# Mutating a nanobody against a DUF2489 protein

The target is a DUF2489 domain-containing protein from Gammaproteobacteria.

Target sequence: MPYVPAPVIEKLYAFETMSLEQEKIAACEHAKALLNNNSLFIDRVTELSYIGNRIYGQCWETEFHVFGLIASEADHLPLEKVRPLCSKGFLEKSDKEVSELIDFYSQDVENACKAILSKFSNV

Starting nanobody, numbered sequentially along the chain: ELQLVESGGGLVQAGGSLTVSCAASGRTLRKFLIGWSRQAPGKERELVAGIAGEDFAGYADSVKGRFTISRDNAKNTLYLQMNSLKPEDTAMYYCAASGPSSDSSSGGSLVTYWGQGTQVTVSG

Structure prediction before any mutation:
Amino acid sequence: MPYVPAPVIEKLYAFETMSLEQEKIAACEHAKALLNNNSLFIDRVTELSYIGNRIYGQCWETEFHVFGLIASEADHLPLEKVRPLCSKGFLEKSDKEVSELIDFYSQDVENACKAILSKFSNV
Amino acid sequence: ELQLVESGGGLVQAGGSLTVSCAASGRTLRKFLIGWSRQAPGKERELVAGIAGEDFAGYADSVKGRFTISRDNAKNTLYLQMNSLKPEDTAMYYCAASGPSSDSSSGGSLVTYWGQGTQVTVSG
């Protein structure tokens, strides 16, 4: 199922009750988690792409760039909460694809996470 | 390799509208973060809109509410609808795609593919 973010992030952000500071804190929490291990990789990458869009209006040429790219490439892969609805065969194939994405993008993700922490950790 | 060709630029009066298009060939855009950048003479290149997946779109503050990015997967084509144009929007508009090169077999630096650009000139 494709995810469909809102095209006018600034208006949606004003109604979501989450402040810009809370977005930066959340980004740092996800970045630290990804640097520590690969648990919830798709979920964290997807959320970081949303956070980047909410902070900047788009992820391109920002510290969130790679998360937007991976989220687009991985839009057919299950988030954690939908995994109980998936067959074992689908989950096995999906988990292999996630492992391949992790291996392929590992350096880019590490660099992006470090950039996020460098930019936002003092807030 | 991925090749990008822009079209649809031209001269338009302030307050007017224009659509520019970007036709992609060689590879599908599925594996790319795609967008529109612009560069006015003597200025740095500025990303104005980006799209990932089907509807994950974002905009620079300077164009929010006036520009709309969209994609036609069947035509492998990216669009930028520009409304309420201002003289400050005058620039060469470039289609861009960022993602892995066709030669990459493991994690590494992303590459960016650019089109040749299409000129948009806003008089007034």
């Amino acid at each position: 199922m494709p995810y469909v973010p809102a095209p006018v992030i600034e208006k949606l952000y004003a109604f979501e009750t989450m402040s810009l500071e809370q977005e930066k804190i959340a980004a740092c929490e996800h970045a630290k988690a990804l640097l520590n291990n690969n648990s919830l990789f798709i979920d964290r990458v997807t959320e970081l792409s949303y956070i980047g869009n909410r902070i900047y209006g788009q992820c391109w040429e920002t510290e969130f760039h790679v998360f937007g790219l991976i989220a687009s490439e991985a839009d057919h892969l299950p988030l954690e909460k939908v995994r109980p609805l998936c067959s074992k065969g689908f989950l096995e194939k999906s988990d292999k694809e996630v492992s391949e994405l992790i291996d392929f993008y590992s350096q880019d993700v590490e660099n992006a996470c470090k950039a996020i922490l460098s930019k936002f950790s003092n807030v | 390799e991925l090749q990008l060709v822009e079209s649809g630029g031209g001269l338009v009066q302030a307050g007017g509208s224009l659509t520019v298009s970007c036709a992609a060939s060689g590879r599908t855009l599925r594996k790319f973060l795609i967008g529109w950048s612009r560069q006015a003479p003597g200025k740095e290149r500025e990303l104005v809109a980006g799209i990932a997946g089907e509807d994950f779109a974002g905009y620079a503050d300077s164009v929010k509410g006036r520009f709309t990015i969209s994609r036609d997967n069947a035509k492998n084509t990216l669009y930028l609808q520009m409304n309420s144009l201002k003289p400050e929007d005058t620039a060469m508009y470039y289609c861009a795609a960022s993602g892995p090169s066709s030669d990459s077999s493991s994690g590494g630096s992303l590459v960016t593919y650019w089109g040749q650009g299409t000129q948009v000139t806003v008089s007034g």

Every structure and every effect on binding described here is computed rather than measured.

## F56N

The binder's F56, in CDR2, lies against the target's P5, Y50 and N53. Does F56N make the association less stable?

No, it is predicted to become much more stable, and this variant becomes the parent sequence. N56 stays against target Y50 and hydrogen-bonds to S49 and N53, so a small amide seems to suit this polar helix face better than a ring. Binder L33 and A52 also gain contact with target G68, and binder F32 forms a backbone hydrogen bond to target S72.

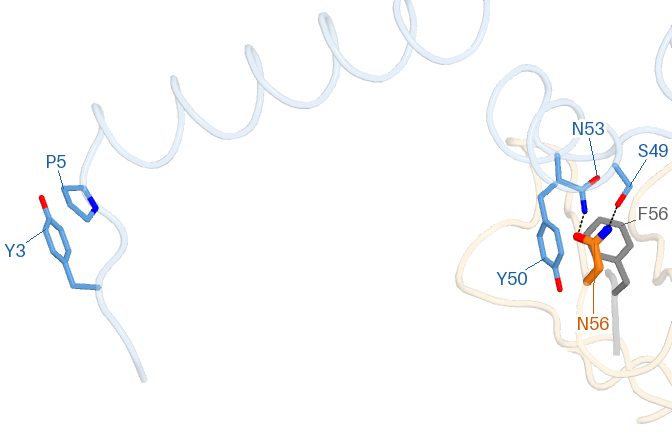
F56N, with the old side chain in gray, the new one in orange, and target residues including P5, S49, Y50 and N53 in blue. The close-ups each come from a single predicted structure, whose polar contacts are dashed; some don't hold up in repeat predictions, and the text doesn't count them.

## K31Y

In CDR1, binder K31 forms a salt bridge with target D75, rests against E73, and hydrogen-bonds to H76 and the E73 backbone. What consequence does K31Y have for binding?

Predicted binding becomes weaker, so K31 stays. Tyrosine still leans on target E73 but makes none of the polar links. This acidic patch probably favors a flexible, positively charged partner.

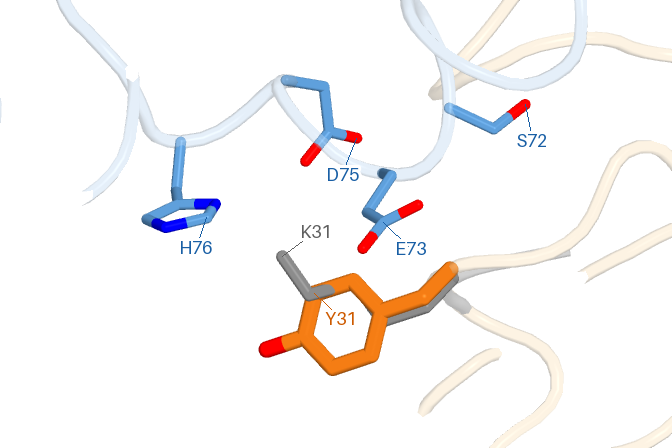
K31Y beside target S72, E73, D75 and H76.

## I34M

Binder I34, also in CDR1, only grazes target W60. Can I34M be regarded as beneficial for engaging the target?

Yes, the computed benefit is large, and M34 joins the parent sequence. Its backbone now hydrogen-bonds to target W60. The side chain's role is presumably indirect: unbranched methionine may let the main chain settle where that bond can form.

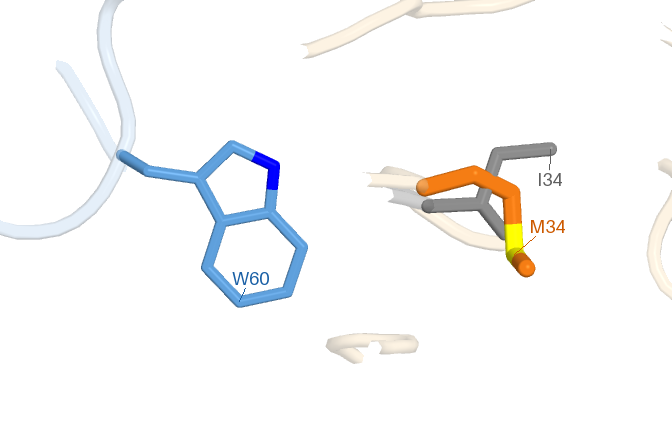
I34M beside target W60.

## G58S

Binder G58, in CDR2, has only faint contact with target N53, G57 and Q58. Is the interaction likely to be reinforced by G58S?

No, it is predicted to be undermined, and glycine stays. Serine presses against target N53 and Q58, and some contacts appear elsewhere. However, binder L33 loses target C59 and H65, and binder M34 loses its bond to target W60. Even a small side chain here may shift the nanobody on its site.

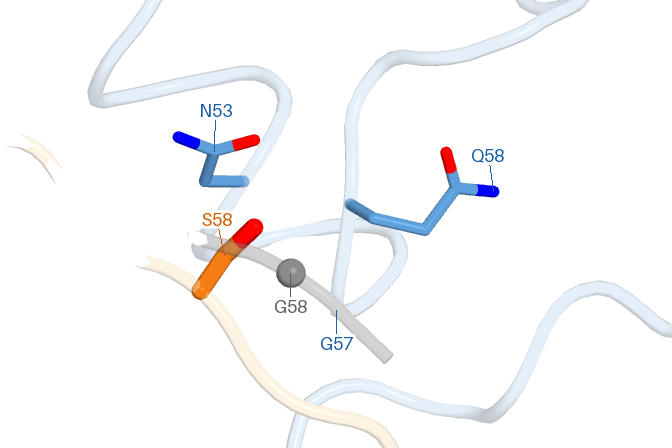
G58S near target N53, G57 and Q58.

## G58D

Aspartate now replaces the same glycine, which skims target N53, G57 and Q58. Which word fits the G58D variant's binding, stronger or weaker?

Weaker, by a wide predicted margin, so the parent sequence stands. Like serine, aspartate meets target N53 and Q58 and costs binder L33 and M34 the same contacts. The shared pattern suggests a lack of room, and confining a charge may add to the penalty.

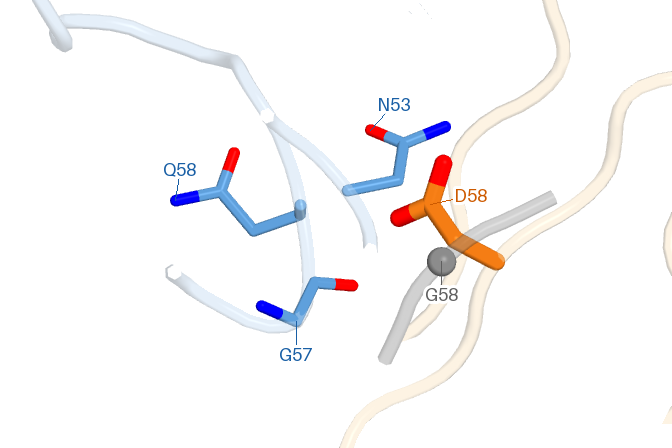
G58D near target N53, G57 and Q58.

## E54R

Binder E54, in CDR2, makes no lasting contact with the target. How would binding shift if the binder took on E54R?

It is predicted to strengthen, and R54 is carried forward. Arginine hydrogen-bonds to the backbone of target A74 and L77 and lies along D75 and L79, while binder S98 settles against target H65. Arginine's reach and hydrogen-bond donors probably suit these backbone carbonyls, and its charge should be more welcome than glutamate's beside target D75.

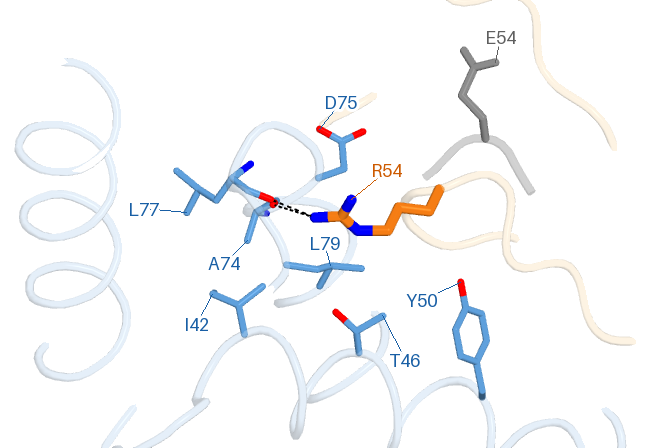
E54R near target A74, D75, L77 and L79, with the old binder laid onto the new pose.

## G53I

The backbone of binder G53, in CDR2, hydrogen-bonds to target S72. Does G53I make the association less stable?

Yes, much less stable in the prediction, so G53 stays. The variant cannot be placed reliably on the target, leaving its contacts unknown. A bulky, branched side chain plausibly does not fit where the backbone approaches so closely.

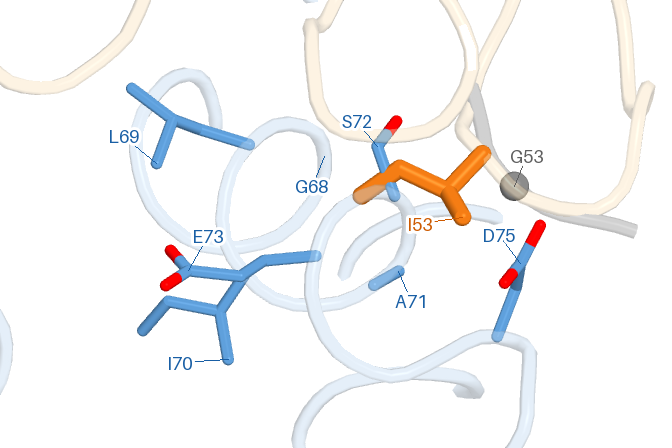
G53I near target A71, S72 and E73, with the variant laid onto the earlier design's pose.

## R54M

Binder R54 bonds to the backbone of target A74 and L77 and touches D75 and L79. What does R54M do to binding?

Modelled binding becomes weaker, and arginine is kept. Methionine merely brushes target T46 and D75. Length alone seems insufficient: like glutamate, it lacks arginine's positive charge and side-chain donors.

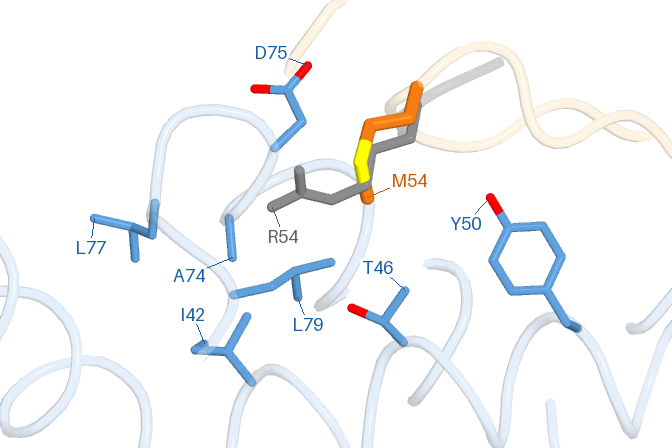
R54M near target T46, A74, D75, L77 and L79.

## G108R

In CDR3, binder G108 makes glancing contact with target F104. Can G108R be counted as beneficial?

No, it is predicted to be inconsequential, and the parent sequence is unchanged. Arginine does rest against target F104, but the cost of restraining a long, flexible side chain may cancel what that contact offers.

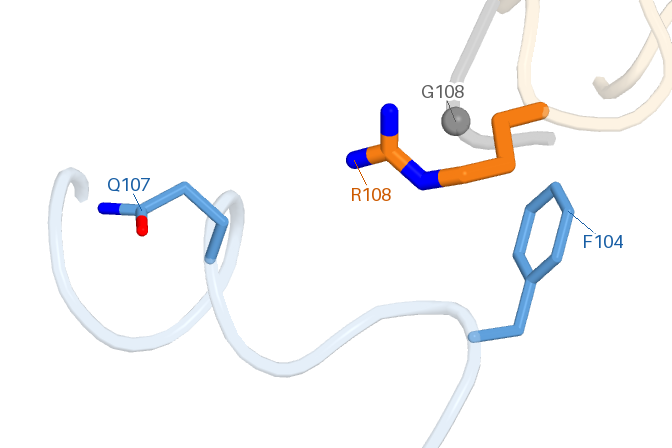
G108R beside target F104 and Q107.

## S98T

Binder S98, in CDR3, sits against target W60 and H65 and hydrogen-bonds to the latter. Is S98T likely to reinforce the interaction?

No, the computed interaction is severely undermined, so serine stays. Threonine keeps the local contacts, which therefore do not explain the result. Farther away, binder K31 loses its hydrogen bonds to target E73 and H76, and binder L33 loses target C59. Perhaps the extra methyl group nudges a tightly fitted interface out of register.

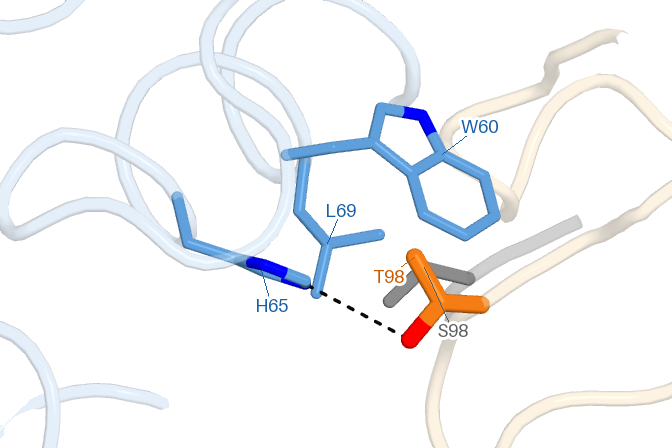
S98T with target W60, H65 and L69.

## M34W

Binder M34 holds target W60 through a backbone hydrogen bond. Is the M34W variant's binding stronger or weaker?

Weaker, according to the prediction, and methionine remains. The backbone bond survives, but binder K31 loses its hydrogen bonds to target E73 and H76. Binder R30 moves its salt bridge from target D75 to E73, and binder R71 pairs with D75 instead. The large indole may reshape CDR1, again suggesting an indirect role for this side chain.

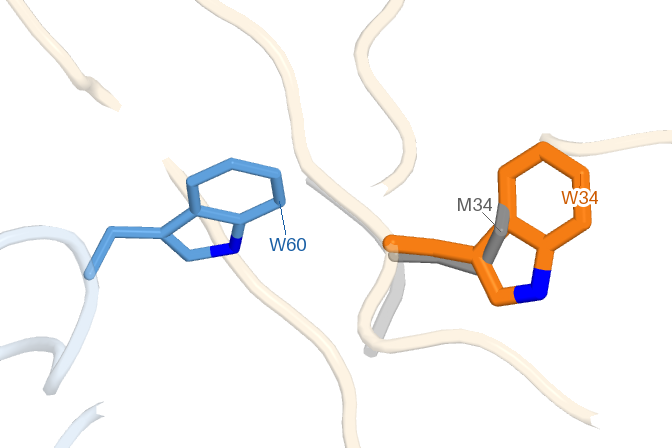
M34W beside target W60.

## P100L

Binder P100, in CDR3, lies against target F104. How would binding shift with P100L?

It would be expected to weaken, so proline is retained. Leucine still meets target F104, as binder S105 now does, but binder S98 fits less closely against target H65. Proline's rigidity may help hold the loop in shape.

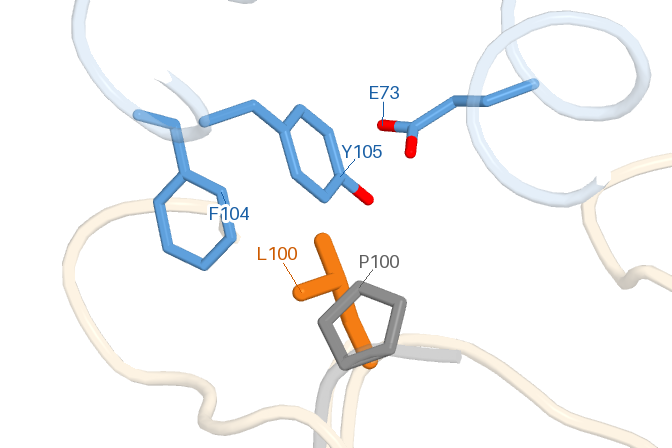
P100L near target E73, F104 and Y105.

## L33P

In CDR1, binder L33 nestles among target C59, W60, H65, G68 and L69. Does L33P destabilize the association?

Yes, predicted stability falls sharply, and leucine stays. Proline reaches only target W60 and L69. Despite new contacts in CDR3, binder K31 loses its hydrogen bonds to target E73 and H76, and binder F32 its bond to target S72. Proline probably both underfills the pocket and distorts the neighboring backbone.

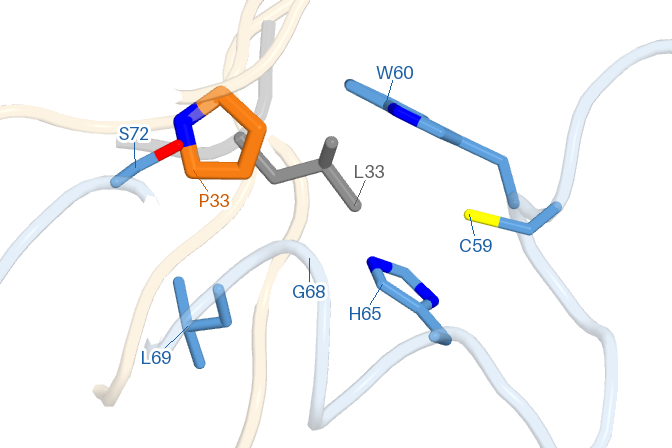
L33P among target C59, W60, H65, G68 and L69.

## G53S

Serine is a small replacement for binder G53, whose backbone bonds to target S72. What consequence does G53S have?

Computed binding becomes weaker, so glycine remains. Serine has no persistent target contact. Binder R30 and A52 pick up backbone bonds to target S72, but binder R54 loses its hold on target A74, D75 and L77. Together with G53I, this suggests that the position needs glycine's small size or backbone freedom.

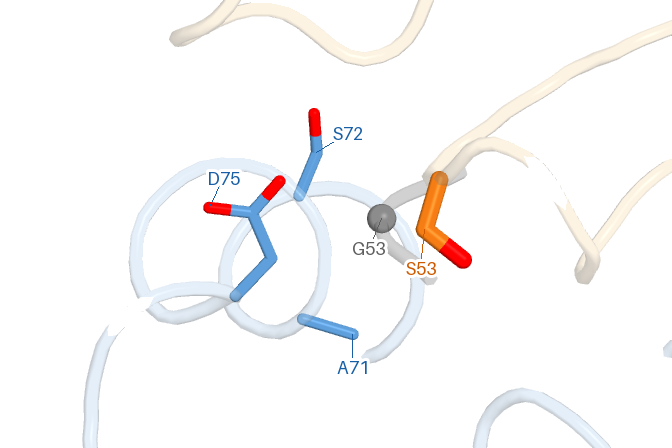
G53S near target A71, S72 and D75.

## G99L

Binder G99, in CDR3, scarcely reaches target L69. Can G99L be regarded as beneficial?

No, it is predicted to be highly detrimental and is not kept. Leucine's contact with target L69 is still marginal. Binder P100 now meets that residue, while binder S98 loses its close fit against target H65. These small changes hardly explain so large an effect, though the loop may need a conformation that favors glycine.

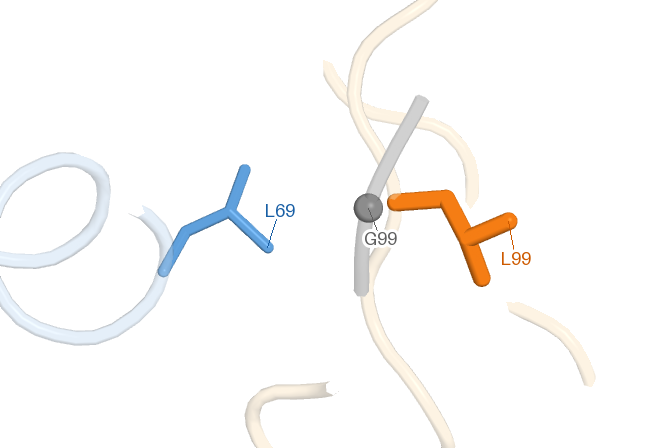
G99L beside target L69.

## I34M, E54R and F56N together

The best design carries these three mutations. It is predicted to bind far better than the starting nanobody, and its interface is modelled with confidence.

Final sequence: ELQLVESGGGLVQAGGSLTVSCAASGRTLRKFLMGWSRQAPGKERELVAGIAGRDNAGYADSVKGRFTISRDNAKNTLYLQMNSLKPEDTAMYYCAASGPSSDSSSGGSLVTYWGQGTQVTVSG

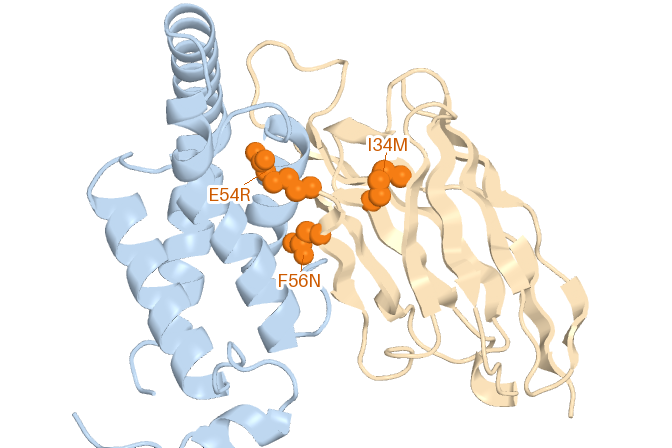
The whole final complex, with the target in pale blue, the binder in pale orange, and the side chains that differ from the start as orange spheres.

## What this target wants from a binder

Around the target's W60, H65 and L69, the predictions favor a close fit: leucine at binder position 33, serine at 98, and methionine at 34, whose backbone bonds to the tryptophan. Along the target's acidic E73–L77 stretch, they favor long, positive hydrogen-bond donors, binder K31 and R54, over tyrosine at the former or glutamate or methionine at the latter. Facing target S49 and N53, they prefer a small amide at binder position 56 to an aromatic ring.

The predictions also favor keeping binder G53, G58, G99 and P100, probably for close approach and loop shape. They argue against proline at binder position 33 and extra bulk at 34 or 98. A mutation can keep or add contacts at its own position and still weaken predicted binding, so each should be judged across the whole interface.